# Design review: a minibinder against a bacterial phytanoyl-CoA dioxygenase

Target, a bacterial phytanoyl-CoA dioxygenase or one domain of it: MQTITASVPSQESAENAILTSAQQHAFAQDGFLILENFISDDICDLLIKRAQMLIDQFEPDAVKTIFSAKDQRHAKNQYFLESGDKIHFFFEEGAIDMHGQLIKEKSLSINKIGHALHDVDPVFNCFSRMHKIASLVRDAGVSHPLLLQSMYICKQPYIGGEVTCHQDSTYIFVKDQPVLGLWFALEDATLENGCLWAIPGGHHGGLKSRSIRDVNDKVSTTVFDNTPWPLEKMVPLEVPRGSVILLHGLSPHMSKENISSKSRHAYTLHVISGQHEYAKDNWLQRSRDFPLKGFV

Starting minibinder, 73 residues: MKKLEDLDPKKLTPEEKLDIIEKVLFNPKYPKENNLTKEEYLRNARYAFKILEDGPLSKEEKKKLYKKFKKGK

A model of the two together, with the target as the first chain:
Amino acid sequence: MQTITASVPSQESAENAILTSAQQHAFAQDGFLILENFISDDICDLLIKRAQMLIDQFEPDAVKTIFSAKDQRHAKNQYFLESGDKIHFFFEEGAIDMHGQLIKEKSLSINKIGHALHDVDPVFNCFSRMHKIASLVRDAGVSHPLLLQSMYICKQPYIGGEVTCHQDSTYIFVKDQPVLGLWFALEDATLENGCLWAIPGGHHGGLKSRSIRDVNDKVSTTVFDNTPWPLEKMVPLEVPRGSVILLHGLSPHMSKENISSKSRHAYTLHVISGQHEYAKDNWLQRSRDFPLKGFV
Amino acid sequence: MKKLEDLDPKKLTPEEKLDIIEKVLFNPKYPKENNLTKEEYLRNARYAFKILEDGPLSKEEKKKLYKKFKKGK
Repeated sequence: MQTITASVPSQESAENAILTSAQQHAFAQDGFLILENFISDDICDLLIKRAQMLIDQFEPDAVKTIFSAKDQRHAKNQYFLESGDKIHFFFEEGAIDMHGQLIKEKSLSINKIGHALHDVDPVFNCFSRMHKIASLVRDAGVSHPLLLQSMYICKQPYIGGEVTCHQDSTYIFVKDQPVLGLWFALEDATLENGCLWAIPGGHHGGLKSRSIRDVNDKVSTTVFDNTPWPLEKMVPLEVPRGSVILLHGLSPHMSKENISSKSRHAYTLHVISGQHEYAKDNWLQRSRDFPLKGFV
Repeated sequence: MKKLEDLDPKKLTPEEKLDIIEKVLFNPKYPKENNLTKEEYLRNARYAFKILEDGPLSKEEKKKLYKKFKKGK
């Protein structure tokens, strides 16, 4: 059985310990770990307000041709691939018509903001680099951490789309030390508004597929294991606002559509080890002029 | 104010803490109004964020912060 049992922290790092031994064991066993009351209501409110300020400044007309029905797939792919060092805005599928026009208010139309909030926006930079987050990442076993990507996810009322079952390592592969996901609940995440679901121990089943980007920016998927996900083993991860959920890179997880009247705002941060090989065919690649940074 | 980190947070009144948080974290024009480089803004943002993270605001102080944001000023 593979585990990400944290190597025992060094004596120097133990003075900053956030996780108990029992919590480290639970993460290694399950492939995810819930920590409640990790961030305050005030910080949750700040991040929600900051995201709204970014959305208020966003001009949808600047990108509407990308989301028109004509040529939609290629243009949308390039818009996504170019977001690794920027702040891009992505619409809920149910918020635009076939001509790329919004049919809902802008503030209720955004699916997510990504994928470099942690480096490009000063407020998200400060949050993403809180000392307690750095300590959590170290206690979860990530050596020489680099902050790879971030997403603010709105999961809009009524139209918040399903995120089908996947493993993060499919898209952001790191040899020998899988990516660590941190999912911060900024609002209560419940069955009604589209909480996460995960398979306890599912990270032990290996990687099912890889999504790669070739030199021509064509994205393709290689399937190593075509057996269906054992969705009957999924458990809901309902958490109050202020919780963080750790996700092992091989942990299968999903979220159902949000058909309720309440949004489910969350901030997600993905962290990799700078001591392990980051695959050159991952979709996200930083230039030498804007390298990945750690917590300092 | 370009260099907030020189201020001792223990000497700040609740009103001063709220003003710093509002100006620095919740006003998108703050860096331009104060002629801050990106690096200078980030340092001030870290200072303000630490004040918010430490949670020294009472329920009454939090109410004042909420009112300022609802007014959009």

The site is mostly helical and spans two target segments, Asp42 to Gln57 and Asp119 to Met130. Nonpolar residues such as Ile43, Leu46, Pro122 and Phe127 lie among charged ones such as Asp42, Lys49 and Arg50. The binder meets this surface mainly through helix 3, supported by helices 1 and 4 and a loop.

All structures and outcomes here are computed, and none is measured. Each candidate is built from and compared with the baseline, the best design up to that point.

## 1. P28V and L52R

The short version for P28V with L52R: likely much worse binding. In the baseline, binder loop residue Pro28 rests on target Met53, and Leu52 of helix 3 lies against target Asp42 and Leu46. The candidate cannot be placed reliably on the target. A charge beside Leu46 may be costly, as may losing proline's rigidity, but the effects cannot be separated. Neither substitution is kept.

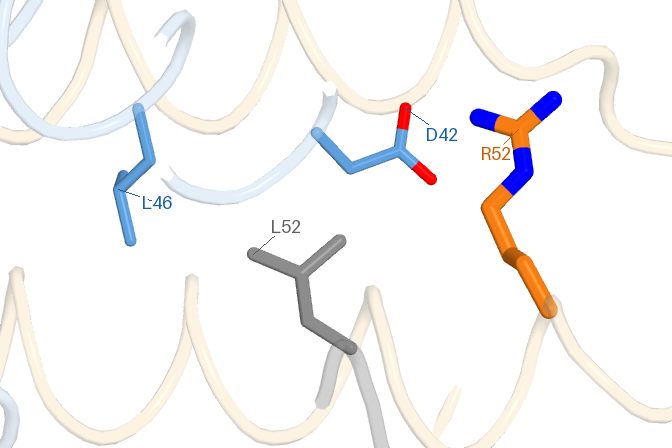
L52R is laid onto the earlier design's pose, with the old side chain in gray, the new one in orange, and target Asp42 and Leu46 in blue. Dashes in these pictures mark polar contacts in a single prediction; the discussion ignores those that don't recur across predictions.

## 2. L42F

The L42F variant is predicted to bind the target better. On binder helix 3, Leu42 touches target Pro122 and Asn125; phenylalanine keeps both and reaches Val120 and Asp121. The broad ring probably covers this loop-to-helix junction more fully. Elsewhere, binder Ala45 meets target Pro122, and binder Leu25 and Leu57 gain backbone hydrogen bonds to target Arg50 and Asp42, respectively. L42F enters the baseline.

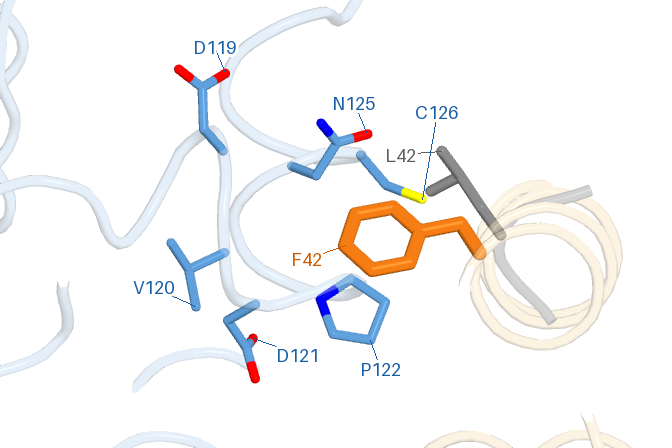
L42F is shown with target Asp119, Val120, Asp121, Pro122, Asn125 and Cys126.

## 3. L25A and K73G

In the L25A and K73G variant, predicted recognition of the target is far poorer than in the baseline. Ala25 on binder helix 1 keeps the backbone bond to target Arg50 but loses leucine's contact with Leu46. The binder's terminal Gly73 grazes target Lys49 and Asp56, where lysine had no stable partner, and binder Phe69 leaves target Met53. Lost nonpolar packing is a plausible cause, though either substitution could contribute. Both are dropped.

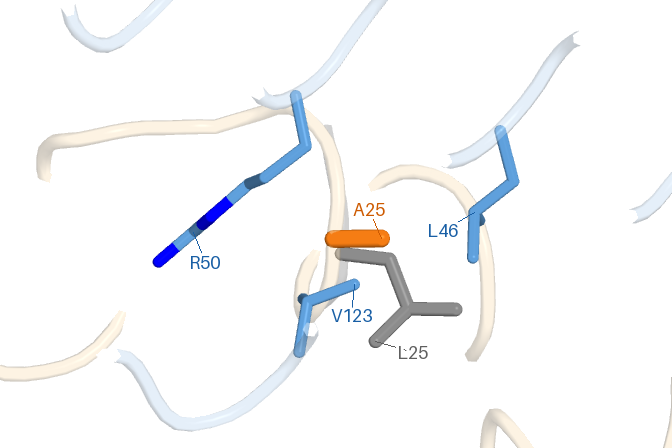
L25A is shown with target Leu46, Arg50 and Val123.

## 4. F42H and K73D

For F42H with K73D, the likely result is worse binding. Binder His42 retains target Pro122 and Asn125 but gives up Val120 and Asp121, suggesting that a smaller, more polar ring covers the patch less well. Binder position 73 has no lasting contact before or after, yet its charge reversal may also matter. The baseline stands.

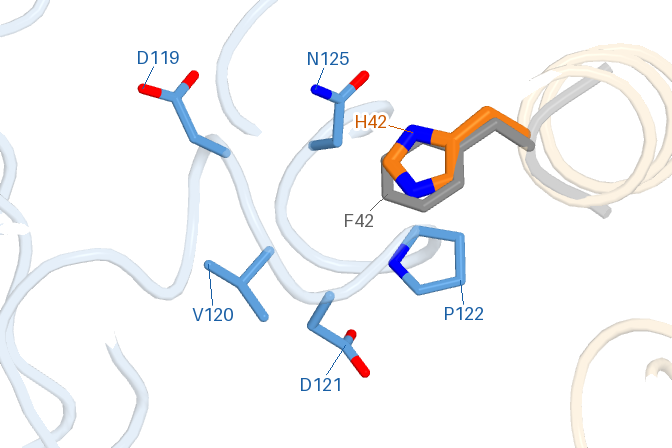
F42H appears beside target Asp119 through Pro122 and Asn125.

## 5. Y41A and F49V

The Y41A and F49V variant is expected to bind far worse. On baseline helix 3, Tyr41 hydrogen-bonds to target Arg50 and leans on Pro122, while binder Phe49 sits among target Leu46, Cys126, Phe127 and Met130. With both rings removed, no dependable binding arrangement emerges. Small side chains presumably leave this central surface unfilled, although neither loss is tested alone. Both are discarded.

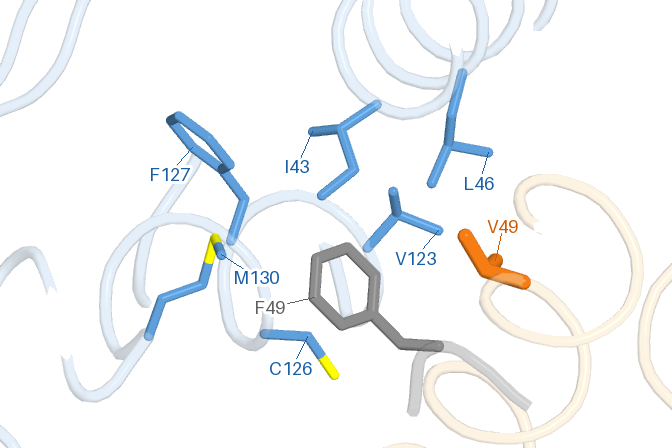
F49V is laid onto the earlier design's pose among target Ile43, Leu46, Val123, Cys126, Phe127 and Met130.

## 6. K70R

With K70R, modelled recognition is about equal to the baseline's. Binder loop residue Lys70 only brushes target Lys49, and arginine finds no stable partner. Binder Pro28 gains contact with target Gln57, without evident benefit. Keeping the charge at a peripheral position appears to change little, and Lys70 stays.

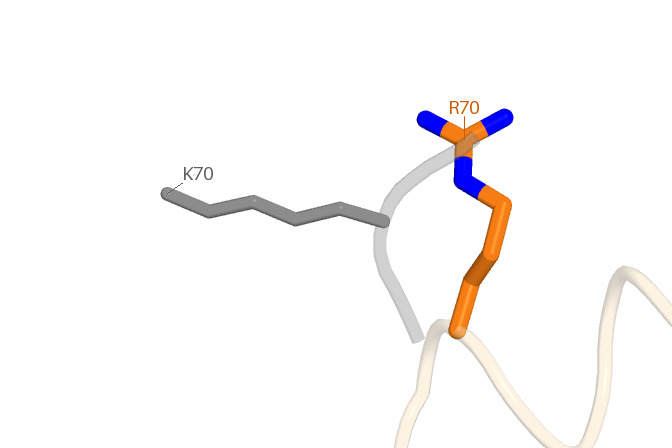
K70R is shown with the old binder laid onto the new pose and no target residue near enough to draw.

## 7. K73Y

The short version for K73Y: likely worse binding. Neither lysine nor tyrosine at the binder's last position holds a contact with the target, so the contacts do not explain the decline. Lys73 stays.

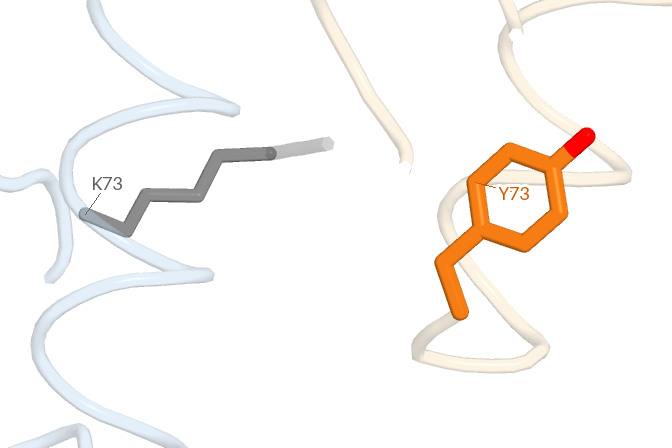
K73Y is shown with the old binder overlaid on the new pose and no target residue in drawing range.

## 8. A45L

The A45L variant is predicted to bind much worse. Ala45 on binder helix 3 sits against target Pro122; leucine also reaches Cys126, and the binder shifts. Binder Phe42, Phe49 and Leu52 pick up target Cys126, Val123 and Ile43, respectively. However, target Arg50 loses its hydrogen bonds from binder Leu25 and Tyr41, and target Val120 loses binder Phe42. The larger side chain seems to act as a wedge, costing more than the new contacts repay. Ala45 stays.

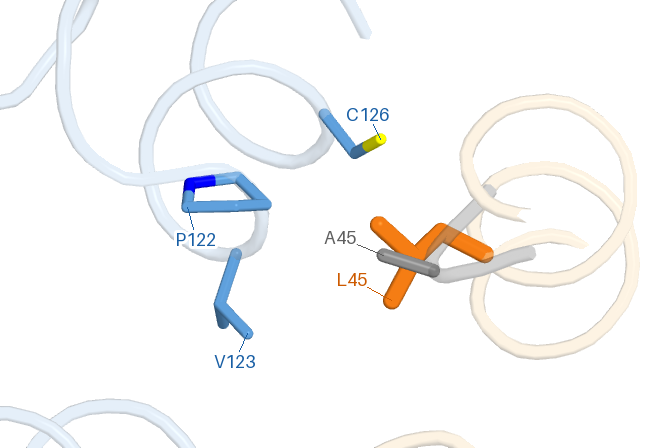
A45L is shown with target Pro122, Val123 and Cys126.

## 9. P28L

In the P28L variant, computed recognition is poorer than in the baseline. This binder loop position trades contact with target Met53 for a backbone hydrogen bond to Arg50. The new bond brings no net gain, but the contacts alone do not establish why. Pro28 stays.

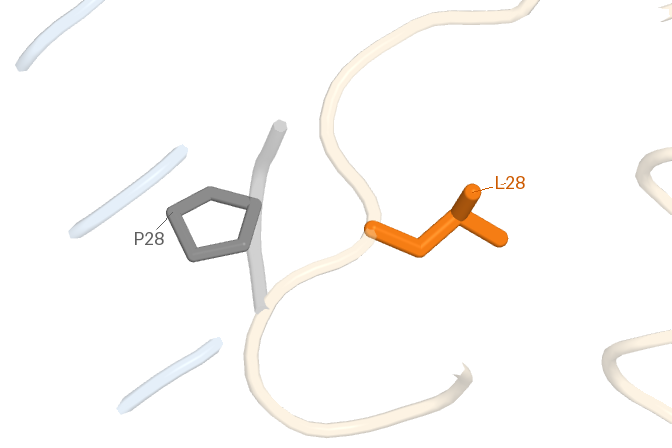
P28L is shown with the old binder laid onto the new pose and no target residue close enough to include.

## 10. L57V and F69W

For L57V with F69W, binding is likely about unchanged. In the baseline's loops, Leu57 touches target Asp42 and bonds to it through the backbone, while binder Phe69 lies on target Lys49 and Met53. Neither replacement maintains a target contact, which suggests these loop interactions are dispensable here. Neither is adopted.

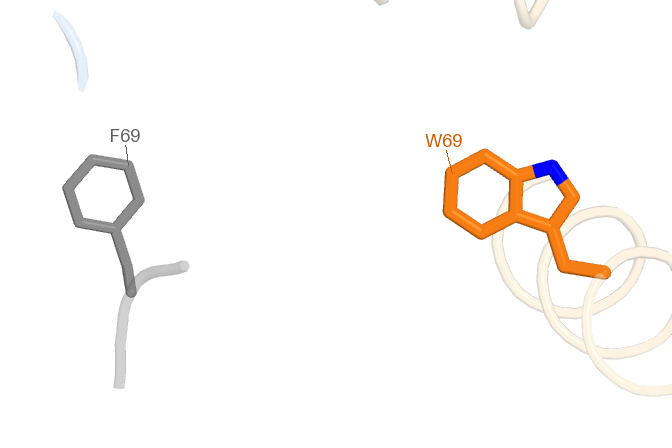
F69W is shown with the old binder overlaid on the new pose and no target residue near enough to draw.

## 11. E5Q and L52F

The E5Q and L52F variant is expected to bind better. On binder helix 3, Leu52 now touches only target Leu46, whereas phenylalanine spans Asp42, Ile43 and Leu46. Binder Phe42 also gains target Asp119. Binder loop position 5 has no stable contact in either form, so fuller coverage by the ring is the likelier explanation, though it is not isolated. Both substitutions join the baseline.

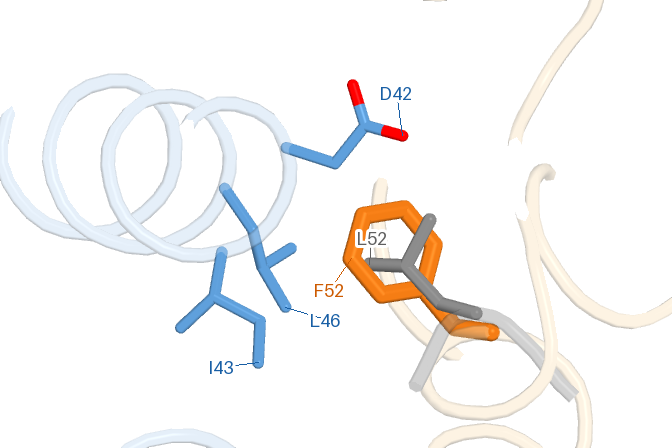
L52F is shown with target Asp42, Ile43 and Leu46.

## 12. F42Y and Y66E

With F42Y and Y66E, predicted recognition falls far below the baseline's. Binder Tyr42 replaces packing against target Asp119 and Val120 with hydrogen bonds to their backbone, keeping Asp121, Pro122 and Asn125. On binder helix 4, Glu66 puts a negative charge near target Asp45, where tyrosine had rested. Binder Leu25 moves from target Leu46 to Val123, while binder Phe26 and Pro28 gain target Arg50 and Gln57, respectively. Charge repulsion and the cost of stripping water from a hydroxyl are both plausible causes. Neither substitution is kept.

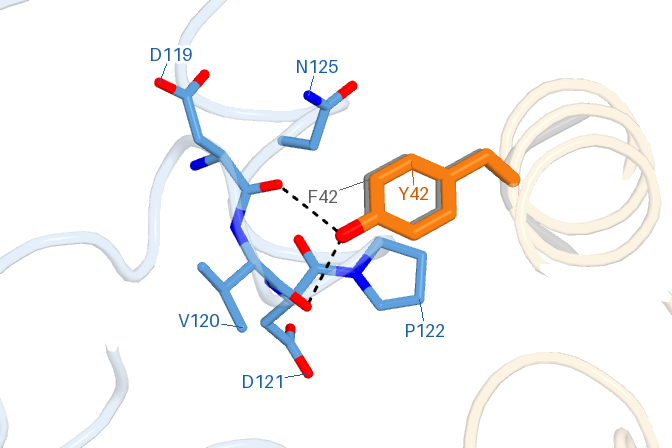
F42Y appears beside target Asp119 through Pro122 and Asn125.

## 13. P14K and L25F

The short version for P14K with L25F: likely better binding. Both lie on binder helix 1. Phe25 preserves the contact with target Leu46 and the backbone bond to Arg50, and adds Val123. Binder Phe26 and Pro28 gain target Arg50 and Gln57, respectively, while binder Glu53 loses target Met130. Binder position 14 has no lasting contact either way. A ring bridging both target segments may explain the gain, though P14K could contribute. Both carry forward.

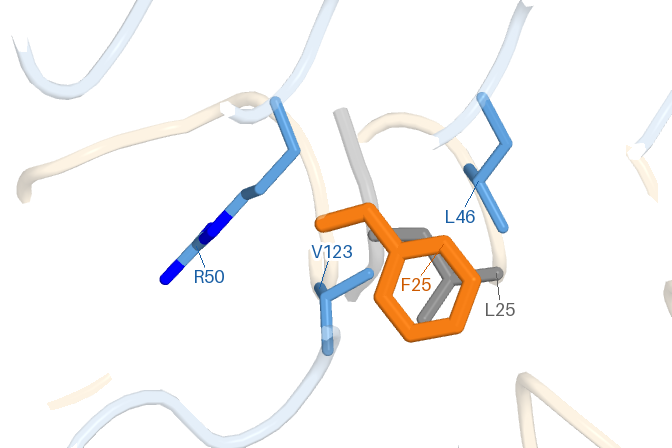
L25F is shown with target Leu46, Arg50 and Val123.

## 14. P28K

The P28K variant is modelled to bind about as well as the baseline. Lysine in this binder loop keeps target Gln57 and loses Met53. Neither proline nor its Met53 contact therefore seems essential in this baseline, which cautions against blaming that loss for the P28L result. Pro28 is retained.

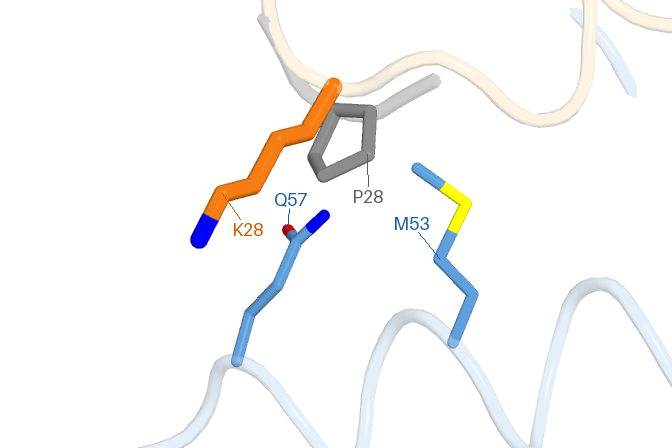
P28K is shown with target Met53 and Gln57.

## 15. F42L and F69L

In the F42L and F69L variant, predicted recognition is far poorer than in the baseline. Binder Phe42 covers target Asp119 through Pro122 and Asn125, and binder Phe69 meets target Lys49, Gln52 and Met53. Neither leucine holds a contact, and the binder adopts a different pose. Candidates 2 and 10 point to position 42 as the likelier cause, without excluding position 69. Both substitutions are dropped.

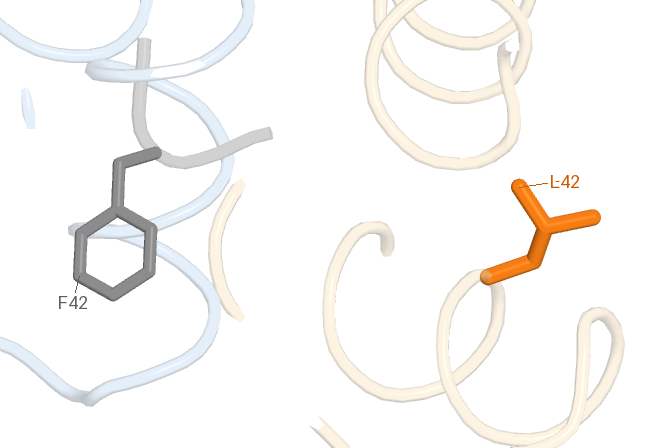
F42L is shown with the old binder laid onto the new pose and no target residue in drawing range.

## The final design and what the target favors

The best design is candidate 13, carrying E5Q, P14K, L25F, L42F and L52F. It is predicted to bind far better than the start, with a confidently modelled interface.

Final sequence: MKKLQDLDPKKLTKEEKLDIIEKVFFNPKYPKENNLTKEEYFRNARYAFKIFEDGPLSKEEKKKLYKKFKKGK

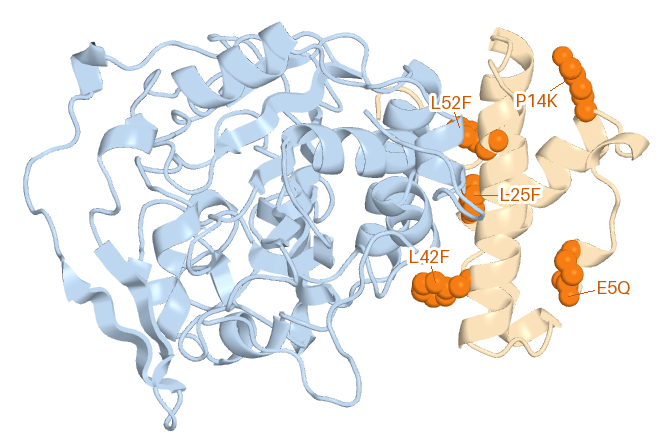
The final complex shows the target in pale blue and the binder in pale orange, with side chains that differ from the start as orange spheres.

The predictions favor broad, nonpolar rings across both target segments. On binder helix 3, Phe42 covers the target's Asp119 to Pro122 stretch, Phe49 occupies the patch formed by target Leu46, Cys126, Phe127 and Met130, and Phe52 lies over target Ile43 and Leu46. From helix 1, Phe25 and Phe26 also converge on target Leu46. Of the introduced rings, only Phe42 has its benefit isolated.

Polar contacts accompany this packing: target Arg50 bonds to binder Tyr41 and the Phe25 backbone, and target Asp42 forms a salt bridge with binder Lys62. Binder position 45 appears to need a small side chain, such as alanine, against target Pro122.

The predictions disfavor bulk at binder position 45 and leucine at 28 or 42. Paired substitutions argue, less directly, against shrinking binder residues 25, 41 or 49, polar rings at 42, arginine at 52, and an acid at 66 facing target Asp45. Binder loop positions 57, 69 and 70 tolerate some change, but every candidate replacing Lys73 is predicted to bind worse, so a residue without a stable contact is not necessarily free to vary.